# Binding the strand edge of a bacterial CASTOR ACT domain

A serine at the end of an exposed strand marked this site on a bacterial CASTOR ACT domain-containing protein. The starting design, a 63-residue minibinder, paired its fourth strand with that edge, hydrogen-bonded to the serine, and laid its helix against a neighboring target helix.

Target sequence: MSNLTLRQLSETFAIHSLRRESTIPDAVYNAPIFFLAKTYDEISIVIPEHIEIDSEDAELGWQAFEVVGPLDFSLTGILSNIATVLANEKISIFAISTFDTDYVLVKSAKFAAAKTALINHNYQVI

Starting binder sequence: MVEIERTEDGVIVTVTDEDGRTYTFDLRNGDVEIRVFFARNPDELLEFLLDLDRKGVIKLVER

Predicted starting complex, target first:
Amino acid sequence: MSNLTLRQLSETFAIHSLRRESTIPDAVYNAPIFFLAKTYDEISIVIPEHIEIDSEDAELGWQAFEVVGPLDFSLTGILSNIATVLANEKISIFAISTFDTDYVLVKSAKFAAAKTALINHNYQVI
Amino acid sequence: MVEIERTEDGVIVTVTDEDGRTYTFDLRNGDVEIRVFFARNPDELLEFLLDLDRKGVIKLVER
Repeated sequence: MSNLTLRQLSETFAIHSLRRESTIPDAVYNAPIFFLAKTYDEISIVIPEHIEIDSEDAELGWQAFEVVGPLDFSLTGILSNIATVLANEKISIFAISTFDTDYVLVKSAKFAAAKTALINHNYQVI
Repeated sequence: MVEIERTEDGVIVTVTDEDGRTYTFDLRNGDVEIRVFFARNPDELLEFLLDLDRKGVIKLVER
């Protein structure tokens, strides 16, 4: 059983929904970390919640684990195992998978429980 | 190819593989929901979703 390391990010995130035709505020591009997706229905932006932007709707209070390593397994298997551990504790997640890096976001109210569940399943949380 | 469909009941994700086969998933199972931003190829997303279905986290629905 390998001990995978997750990093708890210091940021608390907000998830914003904007209209598809919206101009992305400069504050987003200046954020130290952000995630952005444009779909047929919306522009969705995930940024540190202290960065204020105008949006149609926002969900505050998302905290994040970053998958650090070791990456001896496929990234999809790693993310799936984390999702399963948390789902078994009735914790919903927002999984963000980029080219090099995976993130698992959970609501702040569930973060302590999520961290405990992961540690109990031999994840290291730093 | 990945298609995301919003319905009144939640999020339905359809993934089409290289052979043109389609797989449709319901990302909500009881009180637990999985949300994804997936900026990798559709085959990796499909592998992830199929593994979650095998583990009972989400459900593959009929195409």

All structures and outcomes here were computed, with no affinity measurements behind them. Each variant was made by changing the running best binder and was compared with it.

## The helix and the end of the pairing strand

E47Q and K55R together left predicted binding essentially unchanged. On the binder helix, Glu47 had hydrogen-bonded to target Thr76, which glutamine only grazed. Arg55 kept the lysine's contacts with target Asn81 and Thr84, while binder Asp51 lost its hold on target Ser80. These polar contacts seemed to have some latitude, and the starting design remained the running best.

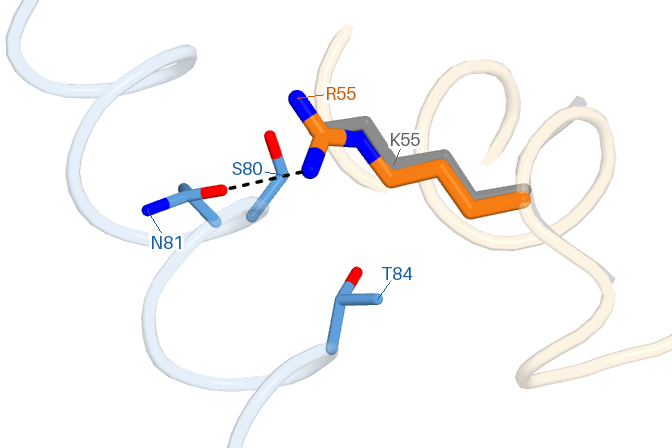
K55R beside target Ser80, Asn81 and Thr84, with the old side chain in gray, the new one in orange and target residues in blue. Throughout, dashed lines are the polar contacts of just the one model drawn; the text follows the consensus of the predictions, so the two can differ.

With E33K, F48Y and L52V, predicted affinity was lower. Binder Glu33 had made backbone bonds to target Ser92 and Ile93, Phe48 had covered target Thr76, Leu79 and Ser80, and Leu52 had also met that serine. The variant could not be placed reliably. An added hydroxyl and a shorter side chain may have spoiled the fit between the helices, although the charge reversal could also have contributed.

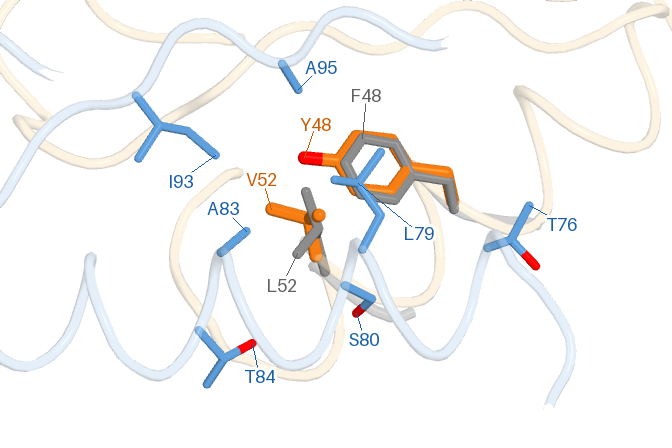
F48Y and L52V laid onto the earlier pose, near target Thr76, Leu79, Ser80 and Ala83.

The pair E3R and F38W was predicted to boost binding. Binder position 3, on the first strand, had no lasting target contact in either form. On the pairing strand, Trp38 kept the phenylalanine's packing against target Ser97 and also reached Leu79 on the target helix. The larger ring's hydrophobic reach was the likelier source of the gain, and both changes were carried forward.

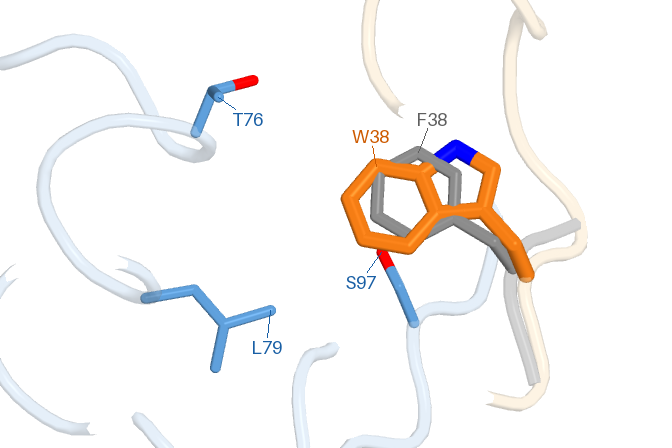
F38W with target Thr76, Leu79 and Ser97.

A39G with K55E was predicted to stabilize the complex, and this variant became the running best. Binder Gly39, just past the strand, retained the backbone bond to target Ser97. Binder Lys55, by then hydrogen-bonded to target Ser80, gave way to a glutamate that kept only the packing on target Thr84. The contacts did not explain the gain, though glycine may have eased the turn.

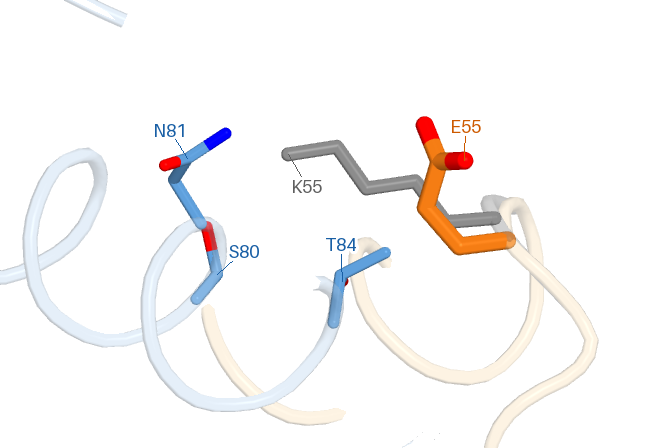
K55E with target Ser80, Asn81 and Thr84.

## Charged flanks and the helix face

Predicted binding was reduced by R35K and E55L. Binder Lys35 preserved the arginine's salt bridge to target Glu59, its packing on target Phe94 and its strand pairing, while Leu55 still rested on target Thr84. With the same contacts on both sides of the comparison, the cause remained unclear.

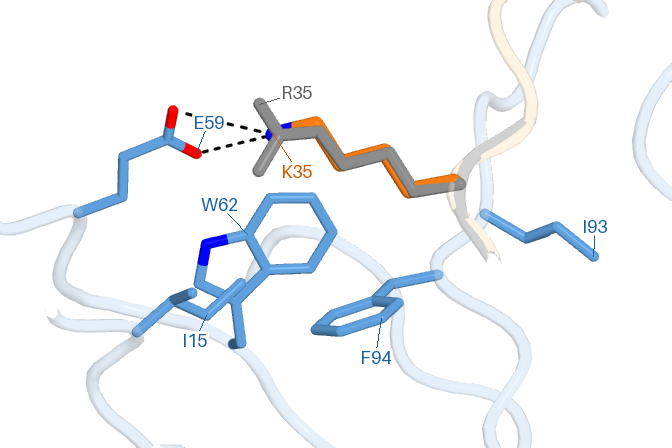
R35K among target Glu59, Trp62 and Phe94.

R6E, E44L and E47D made no appreciable difference to predicted affinity and were not kept. Binder Leu44 gained packing on target Thr76, as did Trp38 and Phe48, while the shorter Asp47 nearly lost it. Binder Glu6 sat near the like charge of target Glu42. Gains and losses may have canceled.

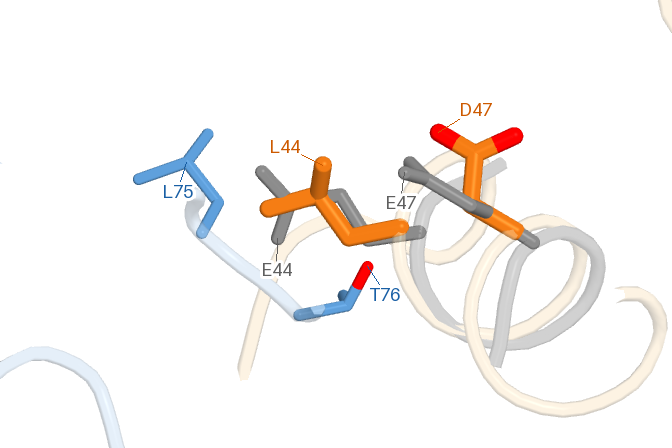
E44L and E47D beside target Leu75 and Thr76.

The variant with V36T and F48M had lower predicted affinity. Binder Thr36 added a hydrogen bond to the backbone of target Ala95, which valine had only brushed. However, Met48 touched target Thr76 and Leu79 where the ring had spanned Leu79, Ser80 and Ala83, and binder Asp51 also came away from Ser80. A flexible chain probably covered this helix face less well than a flat ring.

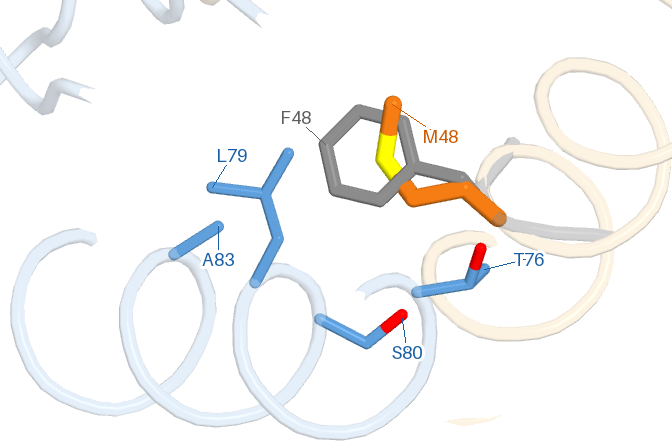
F48M against target Thr76, Leu79, Ser80 and Ala83.

## The pairing strand and the sheet face

V11Q, F37M and R54E improved predicted binding, and all three entered the running best. Binder positions 11 and 54 made no consistent target contact. Met37 kept the strand pairing and lay among target Phe35, Ala37, Ser44, Phe94 and Ile96, giving up Val46. Elsewhere, binder Arg6 gained a salt bridge to target Glu59, Gly39 gained a bond to target Ser97, and Arg40 traded its bond to that serine for one to the backbone of target Thr101. Methionine's flexibility may have let the binder settle differently, but its effect was not isolated.

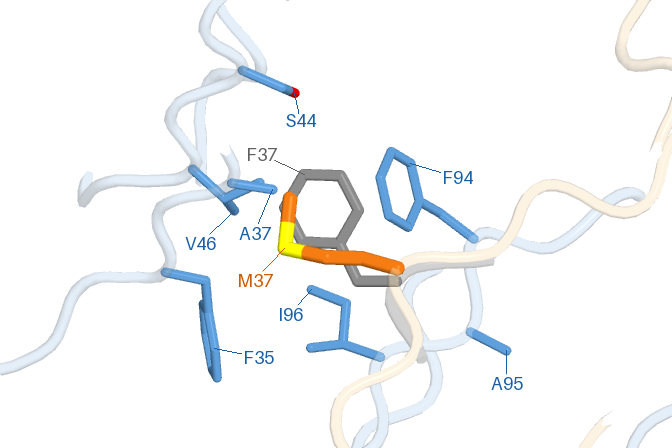
F37M among target Phe35, Ala37, Ser44, Val46, Phe94 and Ile96.

R35K combined with L52I was predicted to destabilize the complex severely. No dependable model showed what became of binder Arg35's salt bridge to target Glu59, or of Leu52's packing on target Ser80 and Ala83. Both variants with Lys35 had now lost ground. The larger loss here might reflect a poor fit of β-branched isoleucine between the helices.

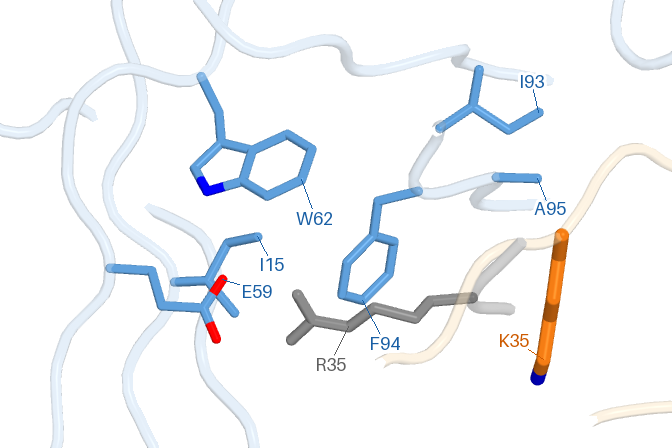
R35K laid onto the earlier pose, near target Glu59, Trp62 and Phe94.

Restoring three starting residues through R3E, M37F and W38F lowered predicted affinity. Binder Phe37 regained target Val46, but Phe38 no longer reached target Leu79, and position 3 lost a faint contact with target Tyr40 and Asp41. The bridge from binder Arg6 to target Glu59 also disappeared. This agreed with the earlier gains without separating their causes.

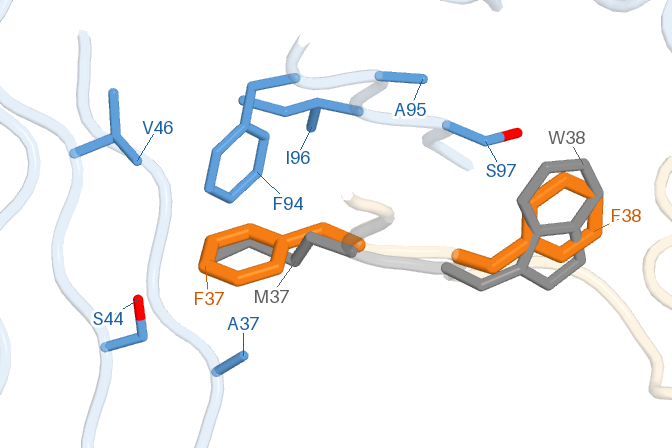
M37F and W38F with target Val46, Phe94, Ile96 and Ser97.

Predicted binding was sharply reduced by E33R, E44Q and E55S. Binder Glu33 had paired with target Ile93, Glu44 had skimmed target Thr76, and Glu55 had rested on target Thr84. The variant had no trustworthy placement. Because Glu33 bonded through its backbone, the contacts offered little explanation, though removing three acidic side chains at once may have mattered.

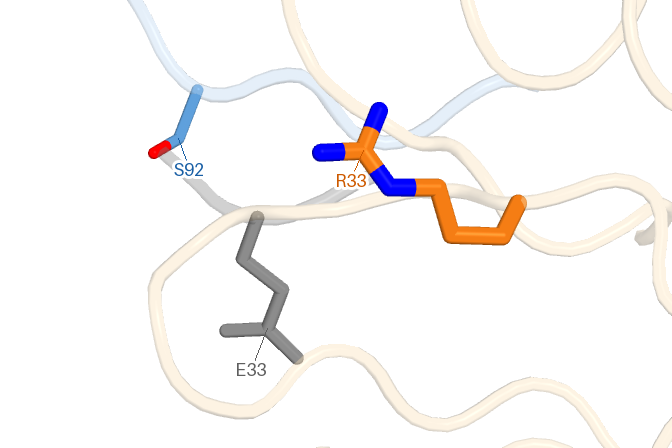
E33R laid onto the earlier pose, beside target Ser92.

## The hydrophobic center and the adjoining loop

E47D with F48K gave a far lower predicted affinity. Binder Glu47 had leaned on target Thr76, and Phe48 on target Leu79, Ser80 and Ala83. The new arrangement was uncertain, but lysine would have brought a charge to a largely nonpolar patch, where shedding water is costly.

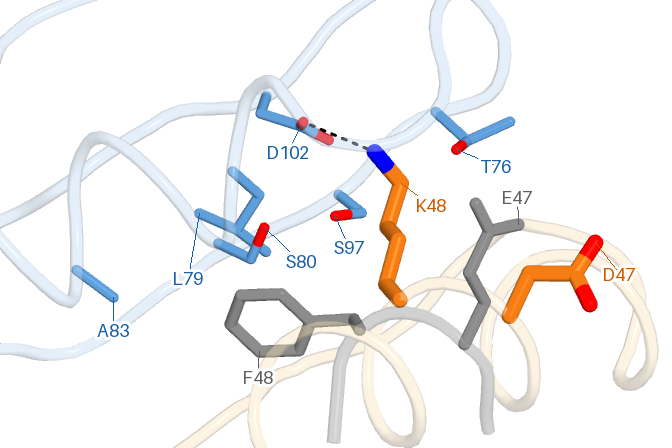
F48K and E47D with target Thr76, Leu79, Ser80 and Ala83.

V36L, R40H and E55M were predicted to diminish binding greatly. In the binder loop, Arg40 had formed a salt bridge with target Asp102, touched Leu75 and bonded to the Thr101 backbone. The shorter, mostly neutral histidine lost these, although it contacted target Ser97, Thr98 and Phe99. Binder Arg6 and Gly39 also lost polar contacts. Leu36 and Met55 touched what their predecessors had, making the loss of Arg40 the leading suspect.

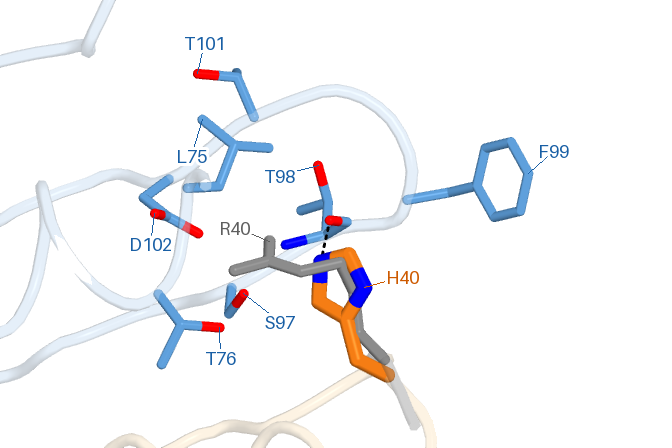
R40H among target Ser97, Thr98, Phe99, Thr101 and Asp102.

With W38A, G39F and E47D, predicted affinity was much lower. Binder Phe39 took over the tryptophan's packing on target Leu79 and Ser97, and the backbone bonds to that serine moved from binder positions 37 and 39 to 38 and 40. Binder Asp47 lost target Thr76. Moving the aromatic ring along the chain apparently disturbed the strand's register.

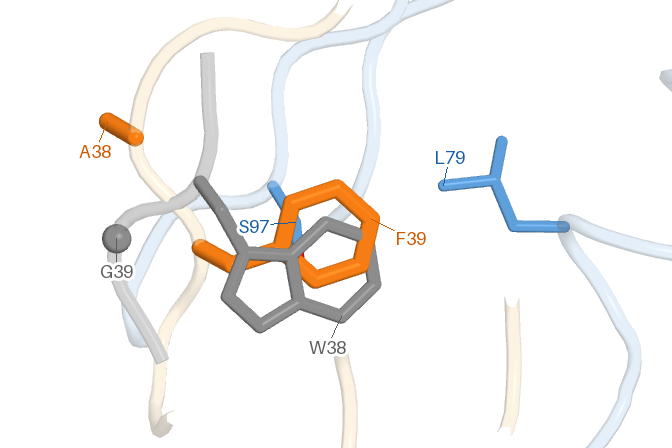
G39F and W38A beside target Leu79 and Ser97.

The combination V32W, E47Y and F48L was predicted to destabilize the complex strongly. Binder Val32 had fitted against target Ala87 and Lys90, while Glu47 and Phe48 had covered the target helix from Thr76 to Ala83. No reliable bound structure emerged, so crowding by the new rings and loss of the ring at position 48 were both plausible causes.

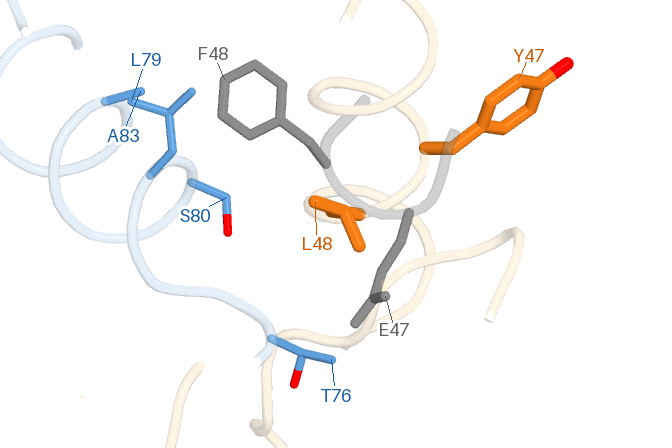
F48L and E47Y with target Thr76, Leu79, Ser80 and Ala83.

E33M, I34R and L52Q greatly reduced predicted binding. Binder Glu33 and Ile34 had met target Ile93 through backbone and side chain respectively, and Leu52 had lain against target Ser80 and Ala83. The variant's position was unresolved. Replacing two hydrophobic residues with charged or polar ones probably undermined the packing.

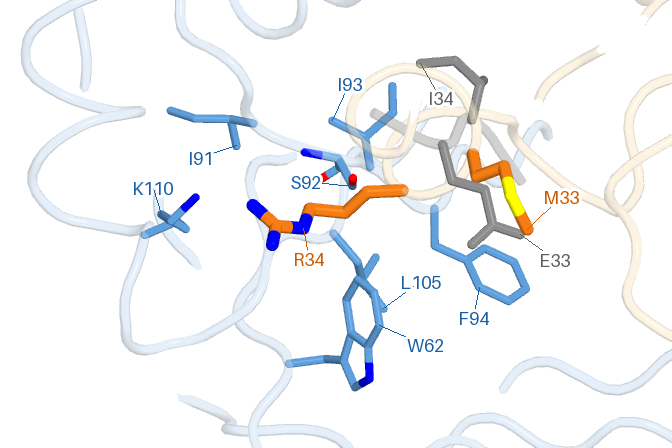
I34R and E33M laid onto the earlier pose, near target Ser92, Ile93 and Phe94.

For R40N with E47Y, predicted affinity was far lower. The complex could not be modeled with confidence, but asparagine lacked both the length and the charge that binder Arg40 had used to engage target Asp102. A bulky tyrosine beside target Thr76 may have added to the loss.

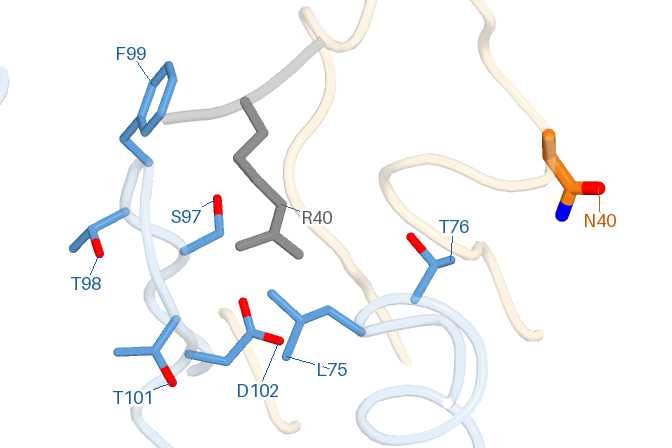
R40N laid onto the earlier pose, near target Thr98, Phe99, Thr101 and Asp102.

D9N, I34V and V61L were predicted to boost binding and were kept. Binder loop positions 9 and 61 had no persistent target contact, and the smaller Val34 still sat against target Ile93. Binder Arg6 exchanged its bridge to target Glu59 for a hydrogen bond to target Ser17, and Arg40 gained a bond to target Ser97 as Gly39 lost one. Trimming position 34 may have allowed a small resettling, although no single change could be credited.

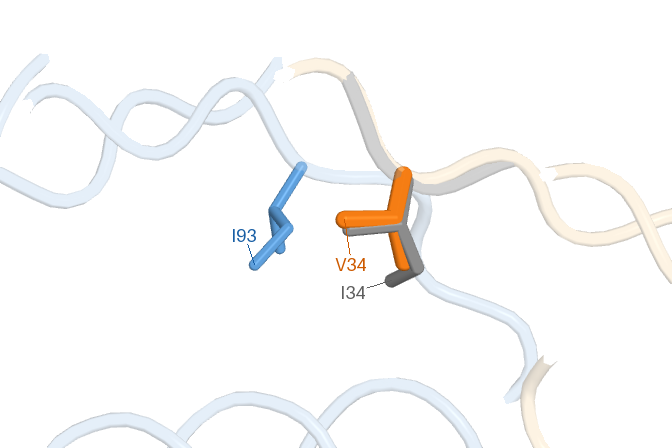
I34V against target Ile93.

## The whole interface

That last variant was the best overall, with a far higher predicted affinity than the start and a confidently modeled interface. It carried E3R, D9N, V11Q, I34V, F37M, F38W, A39G, R54E, K55E and V61L.

Final binder sequence: MVRIERTENGQIVTVTDEDGRTYTFDLRNGDVEVRVMWGRNPDELLEFLLDLDEEGVIKLLER

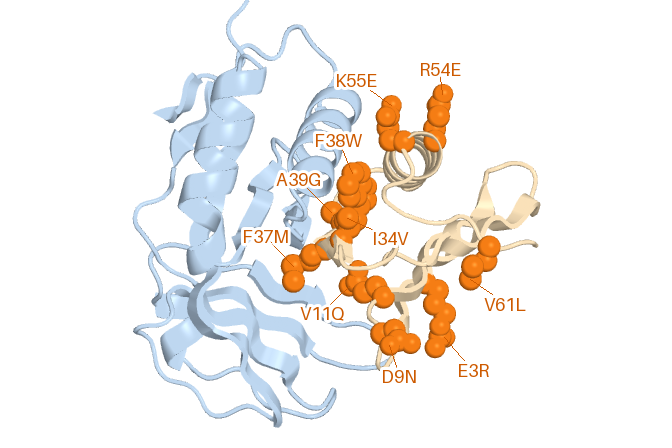
The final complex, with the target in pale blue, the binder in pale orange and side chains that differ from the start as orange spheres.

The predictions favored a binder whose backbone, from position 33 to 39, paired in register with target Ile93, Ala95 and Ser97. The preferred combination placed a small hydrophobic residue at 34, arginine at 35 toward target Glu59, methionine at 37 on the sheet face, tryptophan at 38 reaching target Leu79, and glycine at 39. Long, positive side chains suited the acidic flanks, with binder Arg40 meeting target Asp102 and binder Arg6 meeting target Glu42 and Asp57. On the binder helix, the models favored Phe48 and Leu52 over target Ser80 and Ala83, with Glu55 against target Thr84.

Since changes always came in groups, the warnings for individual positions remained inferences. The predictions argued against putting polar or charged residues at binder positions 34, 48 or 52, placing a positive charge at 33, replacing Arg35, Arg40, Phe48 or Leu52 even with similar residues, and shifting the aromatic ring from 38 to 39.